# Minibinder substitutions against a TIGR02301 family protein

Target, a TIGR02301 family protein: MFAFVGIGVVDAAKAQSVSTATPAEVTGATRYDKKLLRLAEILGSLQYLRNLCGETGESVWRETMEKLLDAEAPDDELRHERLTAGYNRGFRTFASVYTSCSDAAVEAEARYRGEGESLTADIVARYGN

Starting binder: MSEEAKKIMAYAMEIHEKLEEAIGSDDEELFKELDEMLKELFEMIKDYQAKTKYTPETRALIFRDLLLQLRLTGPQAEALANYLKRAAQ

The predicted pose of the binder on its target:
């Protein structure tokens, strides 16, 4: 049966007998999960920093995380827990360091907001339709 | 994509165009208008998500909304910071 071996052709092009994702598709999915986890961390950091230095009571970052959890992990408890942990980790990163709005906290907010924008634009461009 | 999701996406794109025209502006009323439009978009997506289990369309809307939120927040923060600097001098 090894007439199919690589050159085989078969036939292999129809390798429809193989429905496995290509290496690029698998790598893309893994990269997406990493980006999504980082985005969750950024949302948590922004939730804290924005309320520390920006408009008090701002909840858009937490609410967006909730929407994403529902869309990305509706029936996947492990993925839900990973993303939630990422969000909480991002929040705690700055809650343990900044108790009042300082120049450093303002700079951190701006940096994380900028990273979030770049990351979200990348997700929209690569994975959004 | 459902007709409802298409309408929501079209509104998101309208906000996007308006925000790109506003970037660099000190027009407080324009940024207030954009903020209200984004609040409306946020609620439209929330209502849509509550009605449907179709995650690909919902994901696209959520990410588009988030991108707009992040882009609007920067100019608002800079405008406030500039105001506070002038008031302190």

Every structure and effect on binding described here was computed, not measured.

1. The first design put lysine in place of binder Gln49 and asparagine in place of Thr55. Gln49, on helix 2, lay against target Lys67 and hydrogen-bonded to its backbone; Thr55 had no lasting contact. Binding was predicted to weaken greatly relative to the starting binder. No reliable complex emerged, possibly because lysine replaced a hydrogen-bonding amide with a positive charge beside target Lys67.

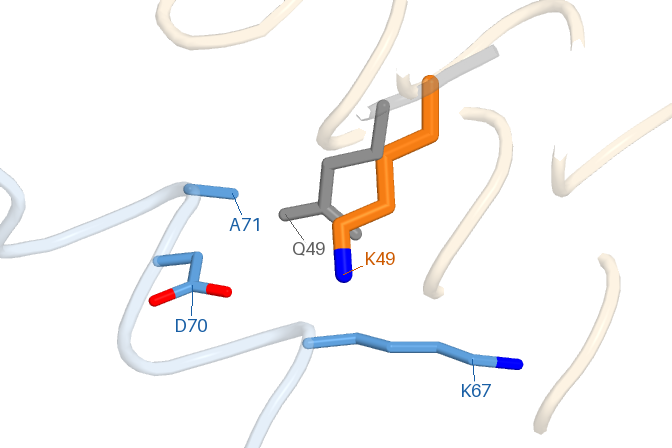
Lysine (orange) in place of binder Gln49 (gray), with target Lys67, Asp70 and Ala71 (blue). Throughout, dashed lines are the polar contacts of just the one model drawn; only those that persist from model to model count as bonds in the text.

2. On helix 3 of the starting binder, lysine went in place of Leu67 and glutamate in place of Leu70. Leu67 had touched target Glu117, Thr120 and Ala121, and Leu70 target Trp61, Arg113, Gly116 and Glu117. The pair was predicted to weaken binding sharply. The binder could not be placed with confidence, suggesting that this surface needs nonpolar packing despite its charged residues.

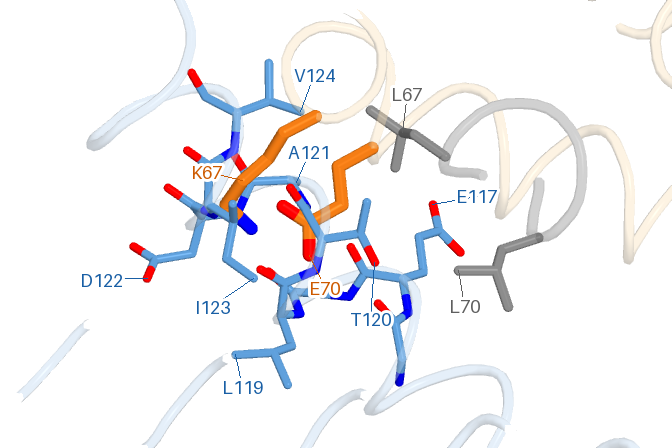
Lysine and glutamate in place of binder Leu67 and Leu70, overlaid on the earlier pose near target Glu117 and Thr120.

3. Glutamate in place of binder Lys46, which rested on target Lys67, came with tyrosine in place of Thr73, which met target Arg50 and Arg113. Predicted binding weakened. Glu46 only grazed its partner, Tyr73 touched target Arg50 and Trp61, and binder Phe42 lost its backbone hydrogen bond to target Lys67. A looser hold by helix 2 may have contributed.

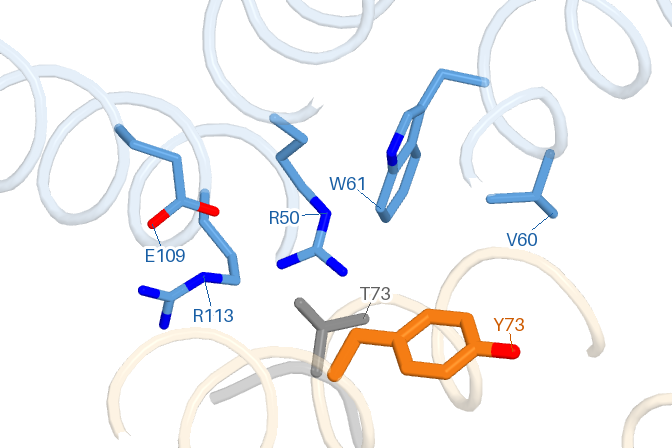
Tyrosine in place of binder Thr73, near target Arg50, Trp61 and Arg113.

4. This design had histidine in place of binder Phe42 and lysine in place of Arg59. The Phe42 contacts spanned target Val60, Glu63 and Lys67, while Arg59, on helix 3, formed a salt bridge with target Glu72. Predicted binding stayed about level, and the starting binder was retained. His42 touched only target Val60, but Lys59 kept the bridge and reached target Ala71, so the preserved charge may have mattered more than the phenyl ring.

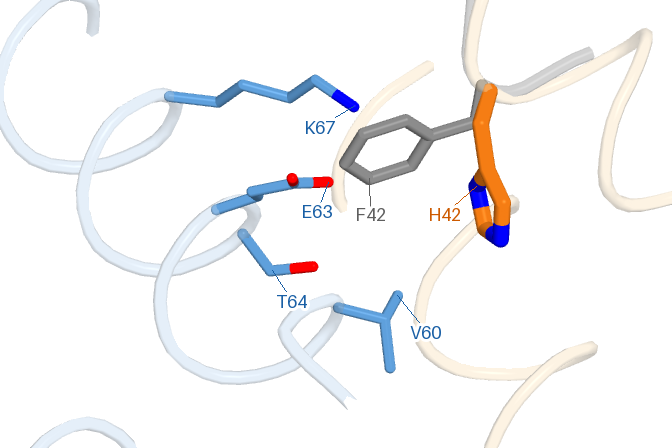
Histidine in place of binder Phe42, near target Val60, Glu63 and Lys67.

5. Threonine went in place of binder Phe63 and glutamine in place of Arg71, both on helix 3. Phe63 had nestled among target Leu36, Leu39, Leu68 and Ile123, and Arg71 had formed a salt bridge with target Glu117. A large weakening of binding was predicted. There was no dependable structure, but an underfilled hydrophobic pocket and a lost charge pair were both plausible causes.

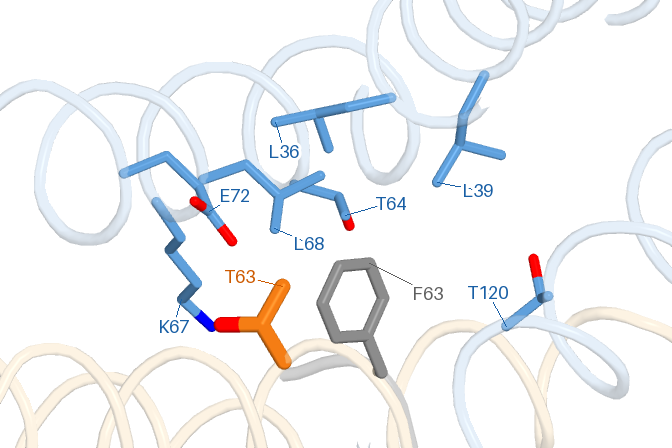
Threonine in place of binder Phe63, overlaid on the earlier pose near target Leu36, Leu39 and Leu68.

6. Serine in place of binder Phe63, the pocket's occupant, was paired with isoleucine in place of Leu70, which lay against target Trp61 and Gly116. These substitutions were predicted to weaken binding severely, and no convincing pose was found. Serine was probably too small and polar for the pocket, though isoleucine's different branching could also have hurt.

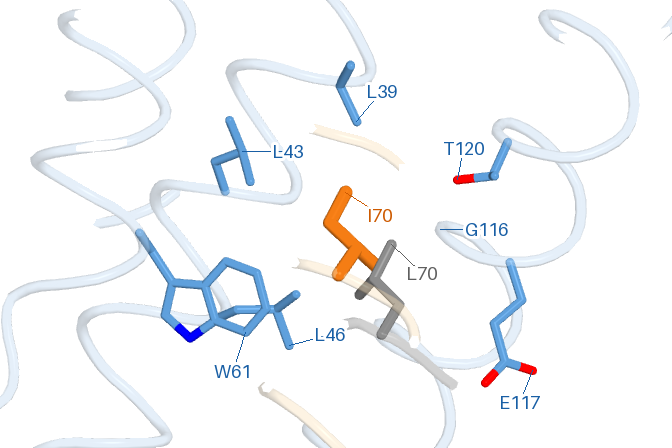
Isoleucine in place of binder Leu70, near target Trp61, Gly116 and Glu117.

7. Leucine went in place of binder Phe42, a neighbor of target Val60, Glu63 and Lys67, and tyrosine in place of Arg71, the charge partner of target Glu117. Modelled binding weakened greatly. Leu42 reached only target Glu63, and Tyr71 touched target Glu117 without a salt bridge. Since design 4 had tolerated losing Phe42, the missing bridge seemed the likelier cause.

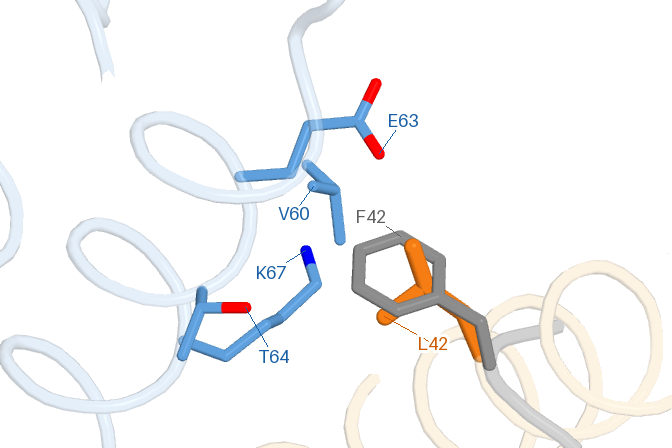
Leucine in place of binder Phe42, near target Val60, Glu63 and Lys67.

8. Aspartate in place of binder Ile45, which just brushed target Lys67, accompanied valine in place of Arg59, the partner of target Glu72. The design was predicted to weaken binding drastically and gave no trustworthy complex. Valine could not supply the salt bridge, and aspartate may have destabilized helix 2.

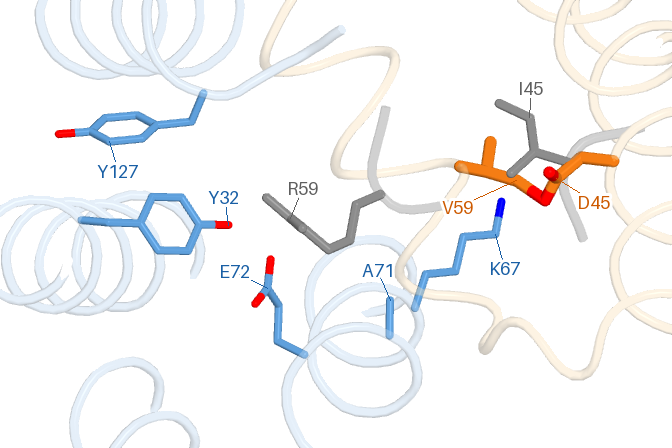
Aspartate and valine in place of binder Ile45 and Arg59, overlaid on the earlier pose near target Lys67 and Glu72.

9. Next came proline in place of binder Ile45, at the fringe of target Lys67, and tryptophan in place of Thr73, which touched target Arg50 and Arg113. Binding was expected to weaken greatly. The binder's placement was uncertain; proline may have disrupted helix 2, or tryptophan may have been too bulky.

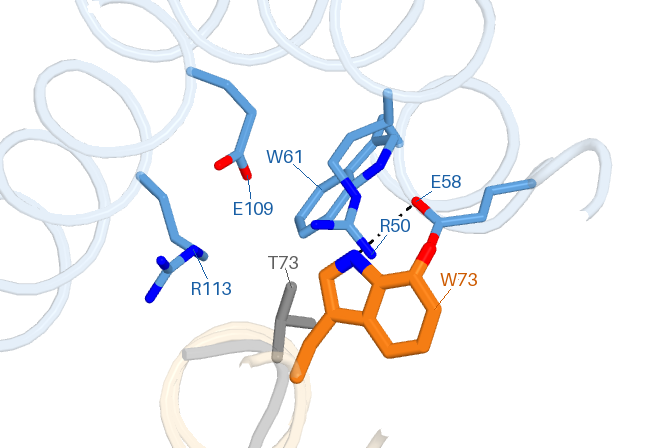
Tryptophan in place of binder Thr73, near target Arg50, Trp61 and Arg113.

10. Tryptophan went in place of binder Phe63 in the hydrophobic pocket, and lysine in place of Arg71 opposite target Glu117. Together they were predicted to weaken binding. Lys71 kept the salt bridge, while Trp63 added target Thr120, Val124 and Asn129 and a hydrogen bond to target Glu72. However, binder Leu66 lost target Leu43 and Trp61, suggesting that the larger ring disturbed neighboring packing.

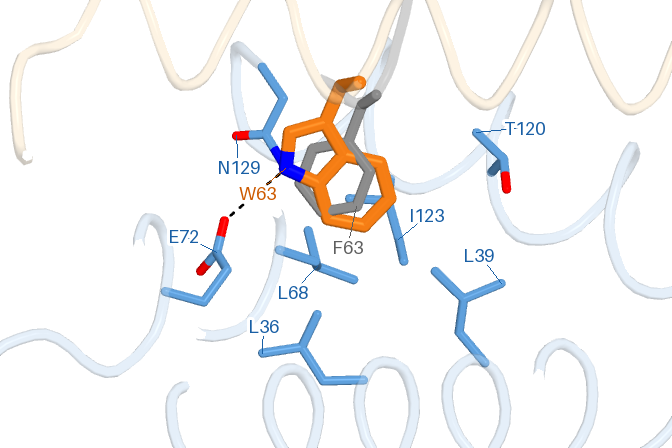
Tryptophan in place of binder Phe63, near target Leu39, Glu72 and Ile123.

11. Glutamine in place of binder Phe42, which contacted target Val60, Glu63 and Lys67, came with asparagine in place of Ala77, which skimmed target Arg50 and Arg113 from helix 3. This pair was predicted to strengthen binding and was carried forward in the best design so far. Gln42 kept only the backbone hydrogen bond to target Lys67, and Asn77 had no consistent partner, so the contacts did not explain the gain.

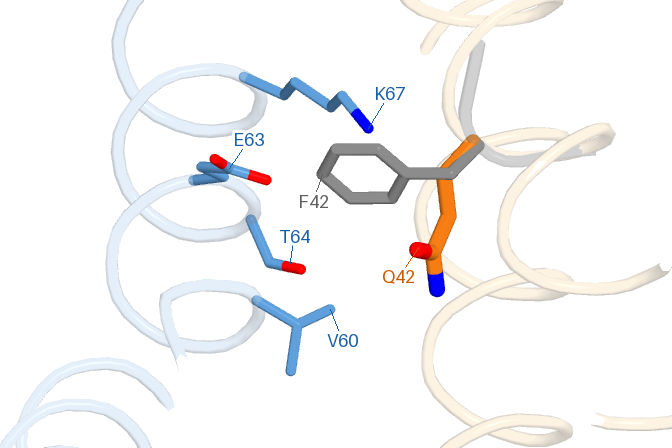
Glutamine in place of binder Phe42, near target Val60, Glu63 and Lys67.

12. On that new background, tyrosine went in place of both binder Ile62 and Arg64 on helix 3. Ile62 had leaned on target Lys67 and Leu68; Arg64 had scarcely reached target Val124. Computed binding weakened sharply. Tyr62 hydrogen-bonded to the backbone of target Thr64, and Tyr64 settled against target Val124, but binder Gln42 and Gln49 lost their hydrogen bonds to target Lys67. The rings may have pushed helix 2 away.

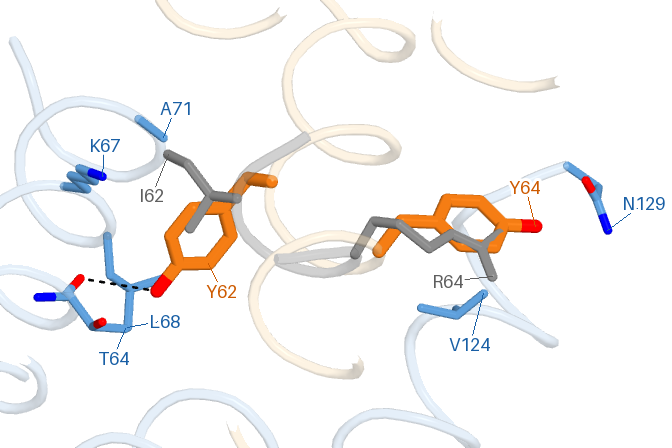
Tyrosines in place of binder Ile62 and Arg64, near target Thr64, Lys67 and Val124.

13. Arginine in place of binder Gln49, which bonded to the backbone of target Lys67, was combined with tryptophan in place of Ala88, which had no regular contact. Against the best design so far, binding was predicted to weaken. Arg49 gained a salt bridge with target Asp70, and Trp88 stayed unengaged. Both hydrogen bonds to target Lys67 disappeared, which probably outweighed the bridge.

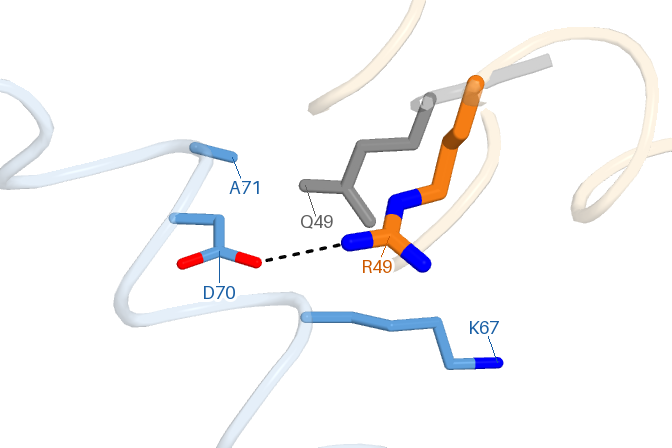
Arginine in place of binder Gln49, near target Lys67 and Asp70.

14. Phenylalanine went in place of binder Thr58, which lacked a stable partner, and tryptophan in place of Gly74, which grazed target Arg113. These helix 3 substitutions were predicted to weaken binding greatly. Phe58 found no partner, while Trp74 met target Trp61, Gly116 and Glu117 and hydrogen-bonded to the backbone of target Arg113. The binder shifted, perhaps to accommodate tryptophan, and lost both hydrogen bonds to target Lys67.

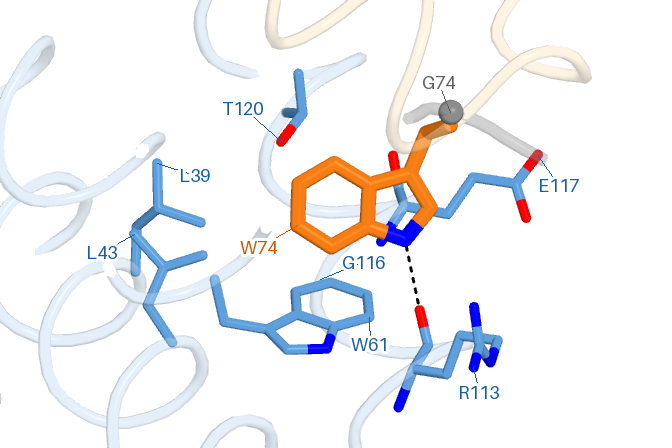
Tryptophan in place of binder Gly74, with the old binder overlaid on the new pose, near target Trp61, Arg113 and Glu117.

15. Glutamate in place of binder Gln49, the partner of target Lys67, accompanied tyrosine in place of Gln69, which touched target Val60 and Trp61 from helix 3. Much weaker binding was predicted. Tyr69 kept those contacts and hydrogen-bonded to target Glu58, but Glu49 sat near the negative target Asp70. Repulsion and the loss of both hydrogen bonds to target Lys67 were likely contributors.

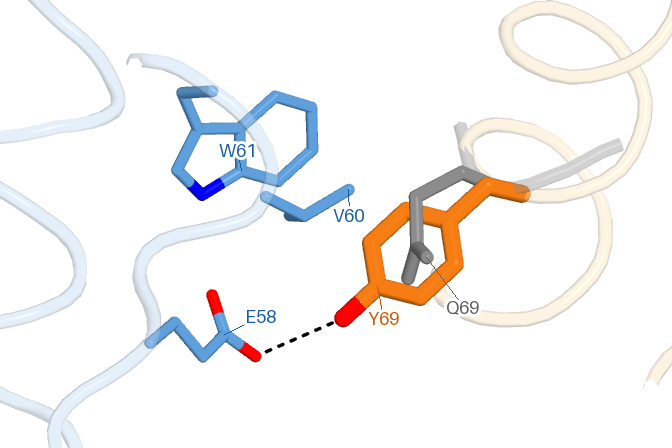
Tyrosine in place of binder Gln69, near target Glu58, Val60 and Trp61.

16. On helix 3, glutamate went in place of binder Pro56, which had no persistent contact, and tyrosine in place of Phe63, which sat among target Leu36, Leu39, Leu68 and Ile123. The substitutions were predicted to strengthen binding, and both were kept. Tyr63 traded target Leu36 for Thr120 and Tyr127 and hydrogen-bonded to target Tyr32 and Glu72. Glu56 only brushed target Tyr127, to which binder Arg59 gained a hydrogen bond. Tyrosine plausibly satisfied the pocket's polar rim without tryptophan's bulk, although removing proline may also have helped.

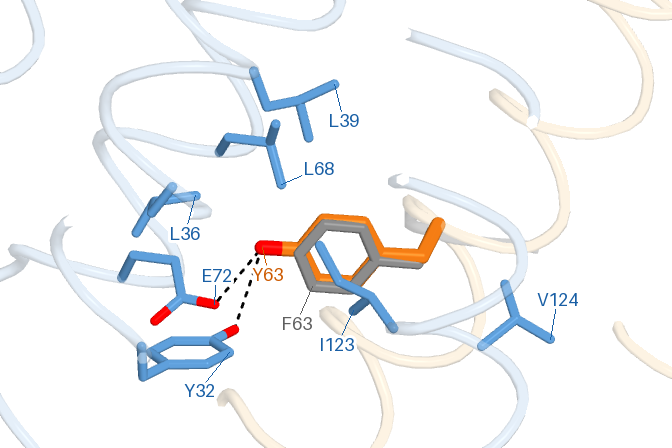
Tyrosine in place of binder Phe63, near target Tyr32, Leu39, Leu68 and Glu72.

Design 16 was the best overall, carrying Gln42, Glu56, Tyr63 and Asn77, and was predicted to bind more strongly than the starting binder.

Final binder: MSEEAKKIMAYAMEIHEKLEEAIGSDDEELFKELDEMLKELQEMIKDYQAKTKYTEETRALIYRDLLLQLRLTGPQNEALANYLKRAAQ

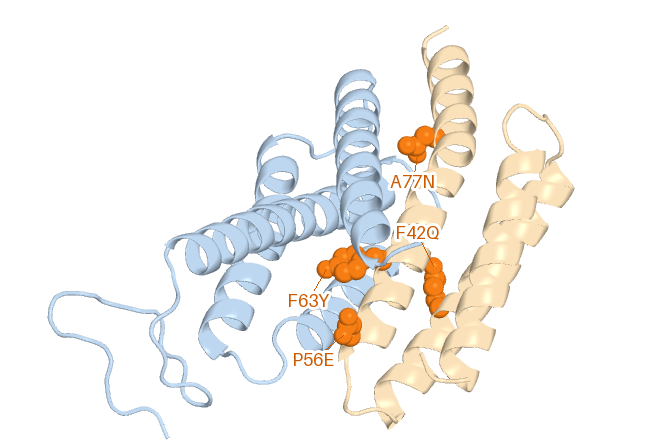
The final complex, with the target pale blue, the binder pale orange and side chains that differ from the start as orange spheres.

The predictions favored an interface carried by binder helix 3, with a single aromatic ring at position 63, tyrosine in the best design, and leucines at 66, 67 and 70, although Leu66 was never varied. They favored positive side chains at binder positions 59 and 71, facing target Glu72 and Glu117. On helix 2, they favored glutamines at 42 and 49, preserving the hydrogen bonds to target Lys67. Binder Asn77 also hydrogen-bonded to target Arg50 and Glu109 in the final model.

Because substitutions came in pairs, individual preferences remained inferences. The predictions disfavored binders with small polar residues or tryptophan at 63, charges at 49, 67 or 70, proline or aspartate at 45, or bulky rings at 62, 73 or 74. New contacts repeatedly failed to compensate when the hydrogen bonds to target Lys67 were lost.